# Designing a minibinder against a Proteus DUF1436 family protein

The target is a DUF1436 family protein from Proteus.

Target sequence: MSISKKNTLRASVYFNNDYYIITTLSKIGIYLIDFKKGYKVLSKDPFDADLGFFTRNALIQSEILDANSSEYHEMRNNEGLYSEWVKKIIKECNYKNKTTLFKNMNLCNVNVTDGIISIIPYDHLRLDHWIGKSMPNNAIITLKTNCSDEVLGASIKKAFTRCINCKV

Starting binder: MFQNLNQIYEDIKEEKKELKEEGDDKKLKELKEIAMDFMAQILETAIEVKEEGDEESEEAYEEMIKIVKKIYKEVKKD

In silico complex, binder last:
């Protein structure tokens, strides 16, 4: 039985020095980008409260899909969903291709469990791949869920200063 | 399709633990399929990265292979 205290709300925030891209993660066996929840693009230097607001909105939409549902099977079996997601972002942000979109792209995951927000920075390997190899324990920022959108946004920006790009 | 290679591995490991405690063999089988799909996707990208041939690409390739091996080992465990 799944109780809300054991469930995690999750979102991913990407930043490539030009744009923030905010996505909802839903549990589809494991947590994956939920392409039916859309994404939000913010230009660089957003107000802290805006970054926090849209991240909190992405978190609230996070859900656990029932393995018996048609939605679960649709998401598991649709091979083009990610490619279409990337193409939309390339077009919306006026990039030439996937390489330029992901150049210098950093990732922070944002998790909510038991009333605590955790902002987890990751290392960028290549293209759309990240790892947590070098991340010290104190790199994670934790907040209470009742924090303001401004505090959340400021904390996300701080977490991005801790991301490591392996090509640099 | 994924965000973070280590997070994928940790999520598979944690979900496997929960499903074993619940005794849900059907969901355990589906998790194994999800894990195998990720291993295949990571390997495909690792090959492309290795073909670039510079030192940073070789290091990234090695990290990708390490994660694939961790996922494979986890999938093989009961």
């Amino acid at each position: 039985m799944s109780i809300s205290k054991k469930n995690t709300l999750r979102a991913s925030v990407y930043f490539n020095n030009d744009y923030y891209i905010i996505t909802t993660l839903s549990k589809i066996g494991i947590y994956l980008i939920d392409f039916k929840k859309g994404y939000k693009v913010l230009s660089k230097d957003p107000f802290d409260a805006d970054l926090g607001f849209f991240t909190r909105n992405a978190l609230i939409q996070s859900e656990i899909l029932d393995a018996n549902s048609s939605e679960y099977h649709e998401m598991r079996n649709n091979e083009g969903l990610y490619s279409e997601w990337v193409k939309k972002i390339i077009k919306e942000c006026n990039y030439k291709n996937k390489t330029t979109l992901f150049k210098n792209m950093n990732l922070c995951n944002v998790n909510v469990t038991d009333g605590i927000i955790s902002i987890i920075p990751y290392d960028h390997l290549r293209l759309d791949h990240w790892i947590g190899k070098s991340m010290p324990n104190n790199a994670i920022i934790t907040l209470k869920t009742n924090c303001s959108d401004e505090v959340l946004g400021a904390s996300i920006k701080k977490a991005f200063t801790r991301c490591i790009n392996c090509k640099v | 399709m994924f965000q973070n290679l280590n997070q994928i591995y940790e999520d598979i490991k944690e979900e496997k633990k929960e499903l074993k405690e619940e005794g849900d063999d059907k969901k355990l089988k589906e998790l194994k399929e999800i894990a195998m799909d990720f291993m295949a996707q990571i390997l495909e990208t690792a090959i492309e990265v290795k073909e670039e041939g510079d030192e940073e690409s070789e290091e990234a390739y090695e990290e990708m292979i390490k994660i694939v091996k961790k996922i494979y080992k986890e999938v093989k465990k009961d």

All structures and binding outcomes here are computed predictions, not measurements.

## Phe2→Met/Glu30→Leu/Glu63→Ile

Were the binder to carry Phe2→Met/Glu30→Leu/Glu63→Ile, how would it fare against the starting design?

Result: Likely better, and this mutant becomes the current lead. In the binder's N-terminal loop, Phe2 only grazes target Asp128, whereas flexible Met2 nestles against target Tyr82 and Trp130 and hydrogen-bonds through its backbone to Tyr14. Leu30 in helix 2 stays peripheral. In helix 3, Ile63 trades a salt bridge with target Lys133 for nonpolar contact with Leu125 and Val168. Better hydrophobic packing may explain the gain, but no single mutation can be credited.

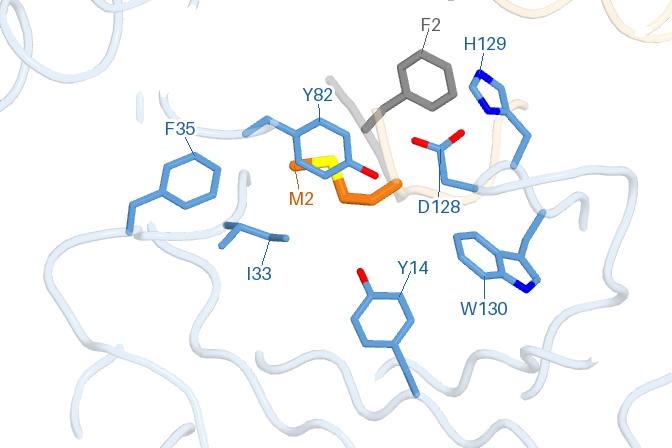
Phe2→Met near target Tyr14, Tyr82 and Trp130, with the old side chain gray, the new one orange and target residues blue. The close-ups each come from a single predicted structure, whose polar contacts are dashed; only those that persist from model to model count as bonds in the text.

## Glu18→Trp/Val49→Met/Asp54→Tyr

Where does the Glu18→Trp/Val49→Met/Asp54→Tyr mutant land relative to the current lead?

Result: Far below it in predicted binding, so it is dropped. In the lead, Glu18 in helix 1 pairs with target Lys27, Val49 in helix 2 rests on target Arg126, and loop residue Asp54 has no lasting partner. All three replacements are bulkier, but the mutant cannot be placed reliably on the target, leaving the cause open.

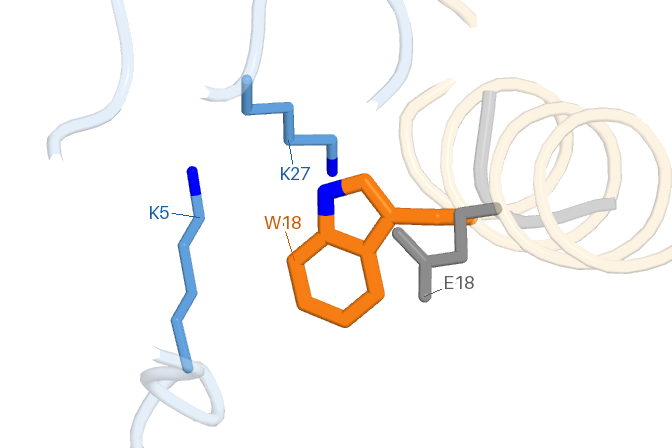
Glu18→Trp beside target Lys5 and Lys27.

## Asn4→Ile/Asn6→Asp/Glu59→Lys

True or false: Asn4→Ile/Asn6→Asp/Glu59→Lys weakens predicted binding.

Result: False; it barely shifts, and the lead stands. Binder loop position 4 keeps target Tyr122 and Trp130 while exchanging Ile131 for Leu107. Asp6 in helix 1 gains hydrogen bonds to the target backbone at Gly132 and Lys133. However, Lys59 in helix 3 leaves target Val168, and binder Met2 loses its bond to target Tyr14. Gains and losses may cancel.

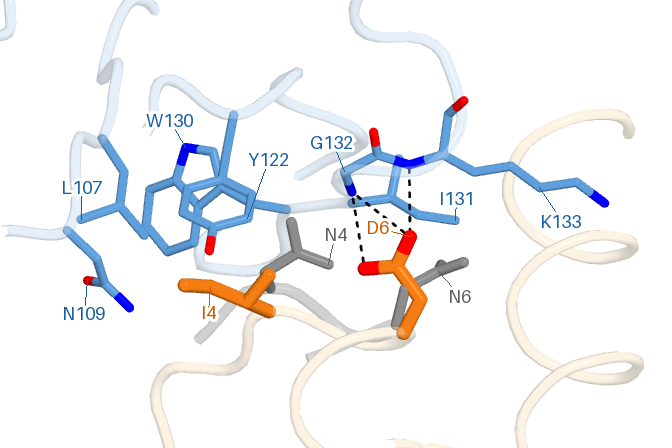
Asn4→Ile/Asn6→Asp near target Tyr122, Trp130, Gly132 and Lys133.

## Met64→Asn

If Met64→Asn were the only difference from the current lead, would binding remain the same?

Result: No, it is predicted to decrease, so Met64 stays. This helix 3 methionine lies against target Leu125 and His129. The shorter, polar asparagine only brushes His129, and binder Ala60 also parts from Leu125. New contacts with target Ile131 apparently cannot make up for the looser packing.

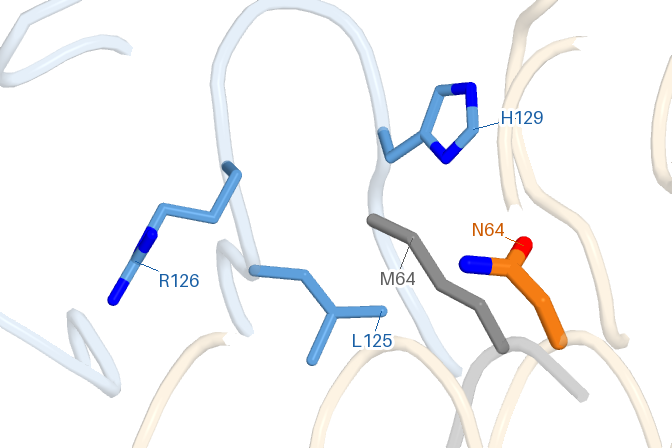
Met64→Asn facing target Leu125, Arg126 and His129.

## Glu59→Met

What is the predicted effect of Glu59→Met on binding?

Result: Neutral, and the lead is unchanged. Binder Glu59 touches target Val168, while methionine finds no stable partner. Binder Asn4 also loses a hydrogen bond to target Gly132. Neither contact seems essential.

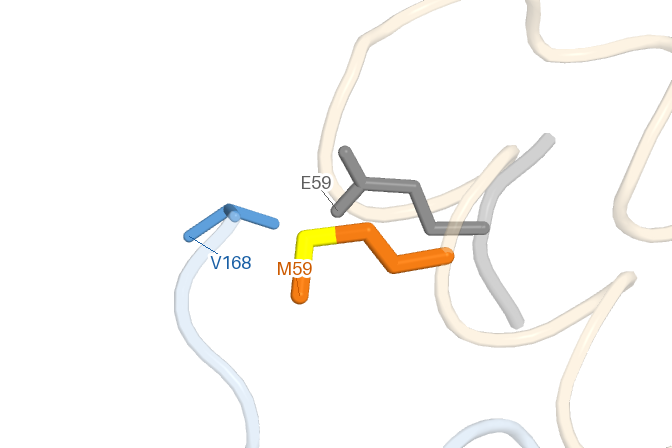
Glu59→Met near target Val168.

## Asn6→Glu

How would a binder carrying Asn6→Glu fare relative to the current lead?

Result: Likely better, and the mutation is carried forward. Near the start of helix 1, Asn6 only skims target Ile131 and Gly132. Glu6 settles against both and Lys133, hydrogen-bonding to the backbone of Gly132 and Lys133. Its extra length plausibly brings a good acceptor within reach of the target's backbone amides. Binder Met2 and Gln3 also gain backbone bonds to target Asp128, though Asn4 gives up its bond to Gly132.

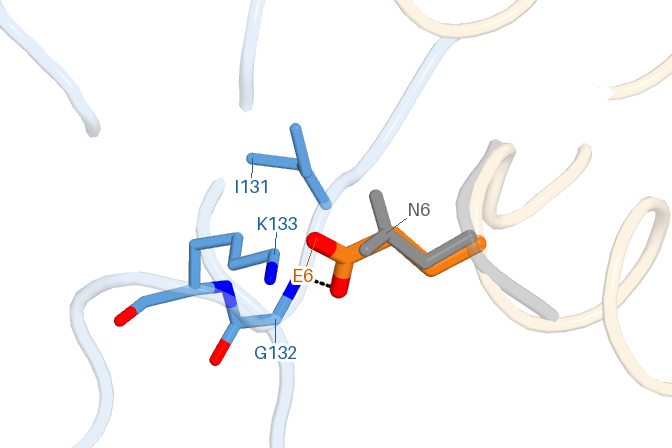
Asn6→Glu alongside target Ile131, Gly132 and Lys133.

## Met64→Thr

Where does the Met64→Thr mutant land relative to the current lead?

Result: On par in predicted binding, so the lead keeps methionine. Threonine loosens the contacts with target Leu125 and His129 but still lightly touches both, and binder Ile42 now meets His129. Its methyl group may preserve some nonpolar character that asparagine lacks.

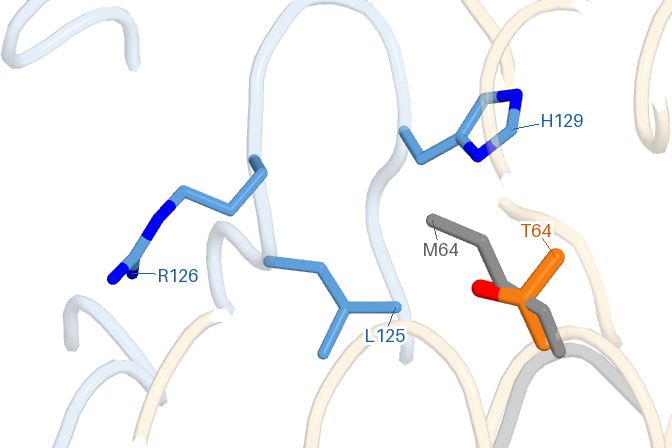
Met64→Thr facing target Leu125, Arg126 and His129.

## Glu48→Lys

True or false: Glu48→Lys makes for a weaker binder in the predictions.

Result: True, predicted binding weakens, and Glu48 is retained. From helix 2, the glutamate forms a salt bridge with target Lys98 and leans on Leu127. Lysine holds neither contact, probably because it puts like charges close together.

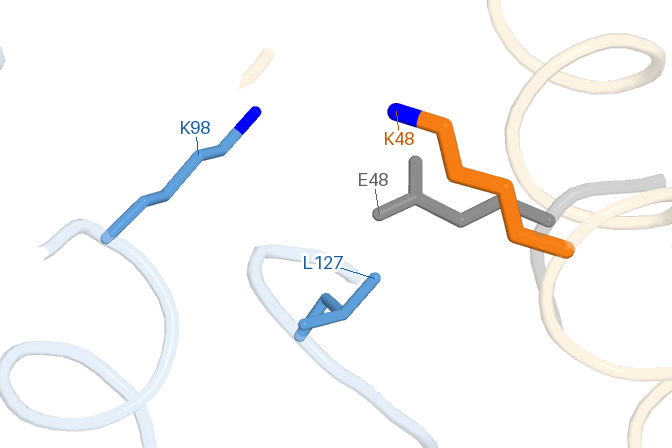
Glu48→Lys near target Lys98 and Leu127.

## Asn4→Tyr/Glu18→Arg/Ile34→Ser

If Asn4→Tyr/Glu18→Arg/Ile34→Ser were the only differences from the current lead, would binding remain the same?

Result: No, it is predicted to fall sharply, and the mutant is discarded. No trustworthy bound structure emerges, so explanations are tentative. Tyrosine may crowd Asn4's site at target Tyr122 and Trp130, arginine brings positive charge near target Lys5, and serine removes a helix 2 hydrophobic side chain that covers target Gly29 and Ile30.

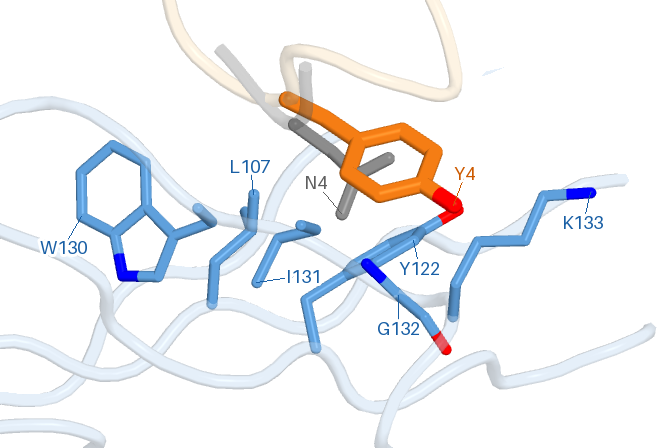
Asn4→Tyr near target Tyr122, Trp130 and Ile131.

## Met2→Trp/Asn4→Ile/Ile63→Ser

What is the predicted effect of Met2→Trp/Asn4→Ile/Ile63→Ser?

Result: Negative, strongly so, and the lead stands. There, Met2 sits among target Tyr14, Ile33, Tyr82, Trp85 and Phe102, Asn4 rests on target Trp130, and Ile63 meets target Leu125 and Ile131. Tryptophan may be too large, isoleucine awkwardly branched and serine too small, but the mutant's placement is too uncertain to tell.

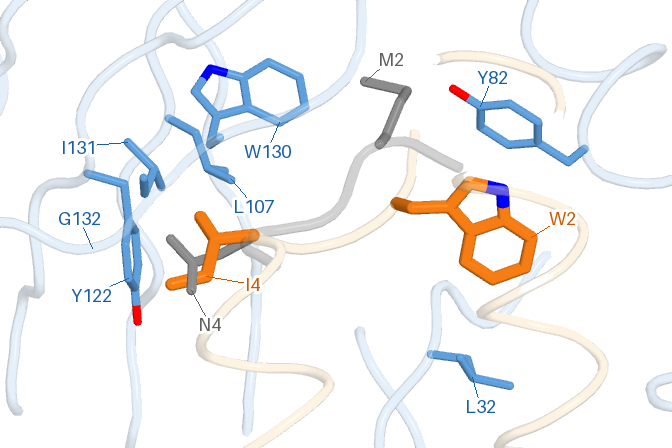
Met2→Trp/Asn4→Ile near target Tyr82, Tyr122 and Trp130.

## Glu59→Met alongside Glu6

Were the current lead, now carrying Glu6, to take Glu59→Met, how would it fare?

Result: Likely on par, so Glu59 remains. This time the glutamate has no persistent partner and methionine reaches target Val168. Gaining that contact appears to matter as little as losing it.

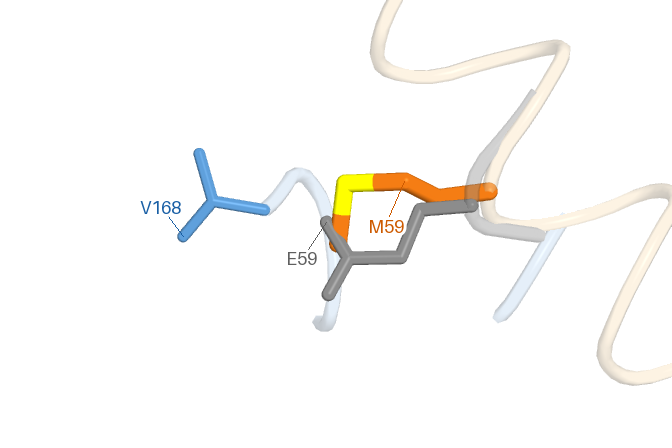
Glu59→Met beside target Val168.

## Glu56→Asn

Where does Glu56→Asn place the binder relative to the current lead?

Result: Below it in predicted binding, and the mutation is left behind. Both side chains reach from helix 3 to target Lys167, but neutral asparagine cannot keep glutamate's salt bridge with target Arg126. Binder Asp54 pairs with that arginine instead, seemingly without making up for the missing charge.

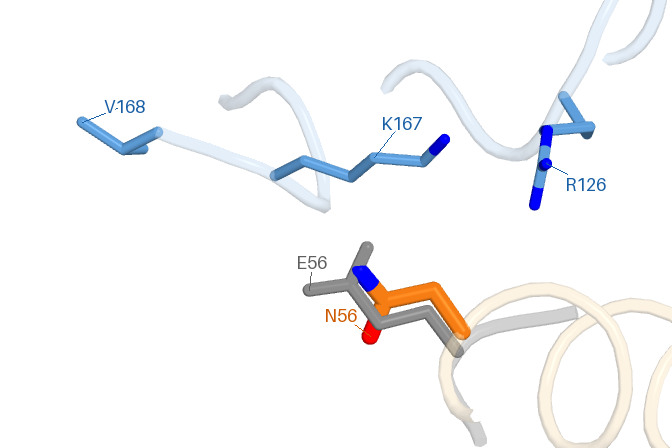
Glu56→Asn near target Arg126, Lys167 and Val168.

## Glu6→Leu/Glu48→Val/Ala60→Leu

True or false: Glu6→Leu/Glu48→Val/Ala60→Leu weakens predicted binding.

Result: True, by a wide margin, so the lead holds. The mutations remove the carboxylates that engage the target's Gly132 and Lys133 backbone and its Lys98 side chain. They also add bulk where Ala60 in helix 3 meets target Leu125. Any of these could hurt, and the modelled complex is too unreliable to reveal new contacts.

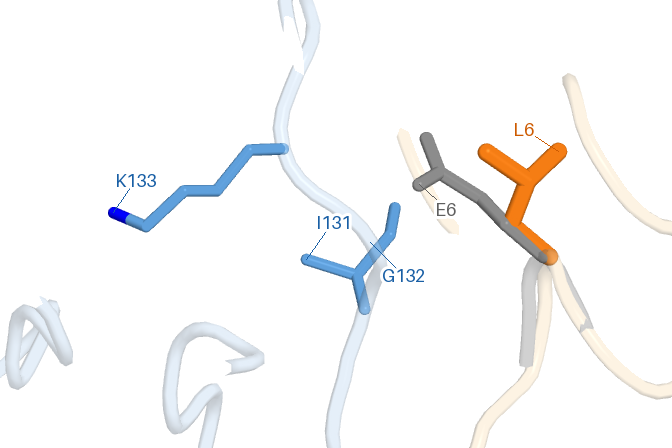
Glu6→Leu alongside target Ile131, Gly132 and Lys133.

## Asn4→Val

With Asn4→Val as the only change to the current lead, would binding stay the same?

Result: No, a large decrease is predicted, and valine is not adopted. Like asparagine, it contacts target Tyr122, Trp130 and Ile131, although binder Met2 loses its backbone bond to target Asp128. Met64→Thr loses that bond harmlessly, so the contacts do not explain the drop.

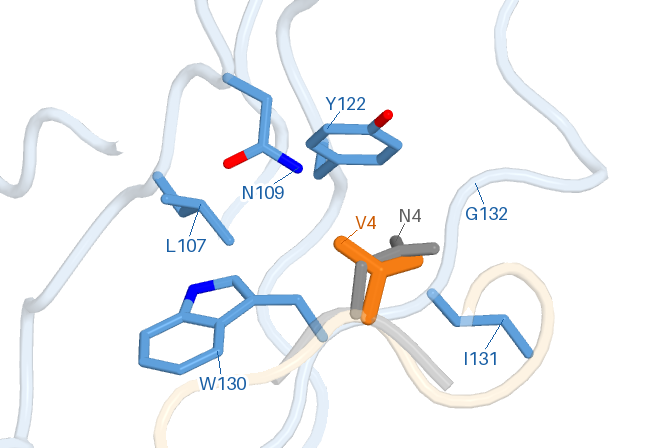
Asn4→Val near target Tyr122, Trp130 and Ile131.

## Asn4→Ser

What is the predicted effect of Asn4→Ser on binding?

Result: Positive, and this mutant becomes the current lead. Serine keeps target Tyr122 and Trp130 but releases Ile131. Binder Glu15 gains contact with target Ile30, while Glu56 loses its bridge to target Arg126. These shifts do not clearly explain the gain. A small polar residue may suit this loop better than a branched hydrophobic one, with Asp6 perhaps masking a cost of Ile4 in the earlier neutral mutant.

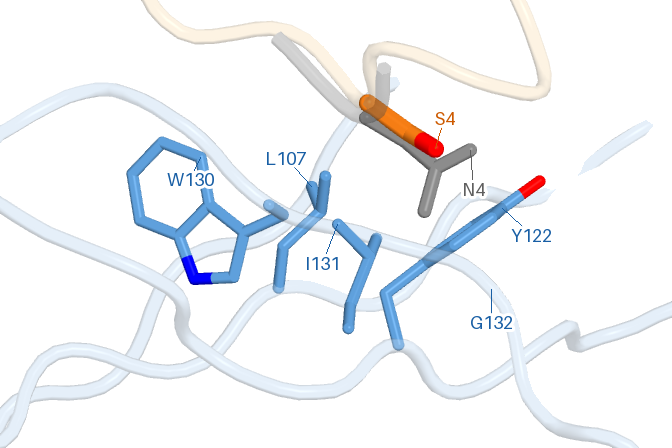
Asn4→Ser near target Tyr122, Trp130 and Ile131.

## Phe2→Met/Asn4→Ser/Asn6→Glu/Glu30→Leu/Glu63→Ile

The best design carries these five mutations. It is predicted to bind far better than the starting design, with a confidently modelled interface.

Final binder: MMQSLEQIYEDIKEEKKELKEEGDDKKLKLLKEIAMDFMAQILETAIEVKEEGDEESEEAYEIMIKIVKKIYKEVKKD

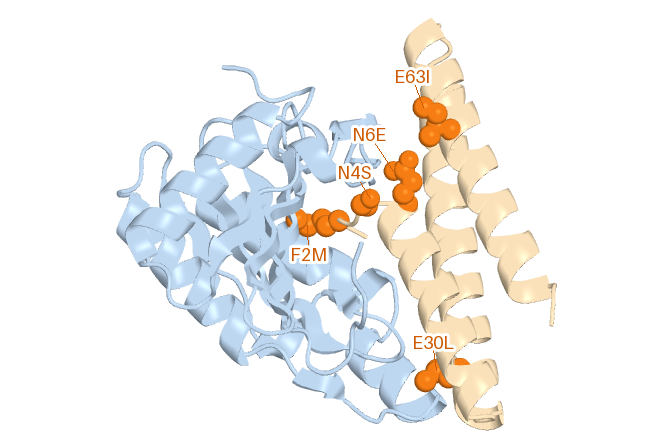
The final complex, with the target pale blue, the binder pale orange and the mutated side chains as orange spheres.

## What does this target want from a binder?

The predictions favor an N-terminal segment that follows target residues Asp128 to Gly132, with small, polar serine at binder position 4 and glutamate at 6 to reach the target backbone. Methionine at 2 fits the target's aromatic cluster and isoleucine at 63 covers its Leu125, although neither is tested alone.

They also favor acidic residues at binder positions 48 and 56, near target Lys98 and Arg126, even though those salt bridges are absent from the final model. Position 64 appears to need some nonpolar character, while 59 is tolerant.

The predictions argue against valine at 4, lysine at 48, and asparagine at 56 or 64. They also suggest caution with combinations that add bulk at the interface while removing established contacts.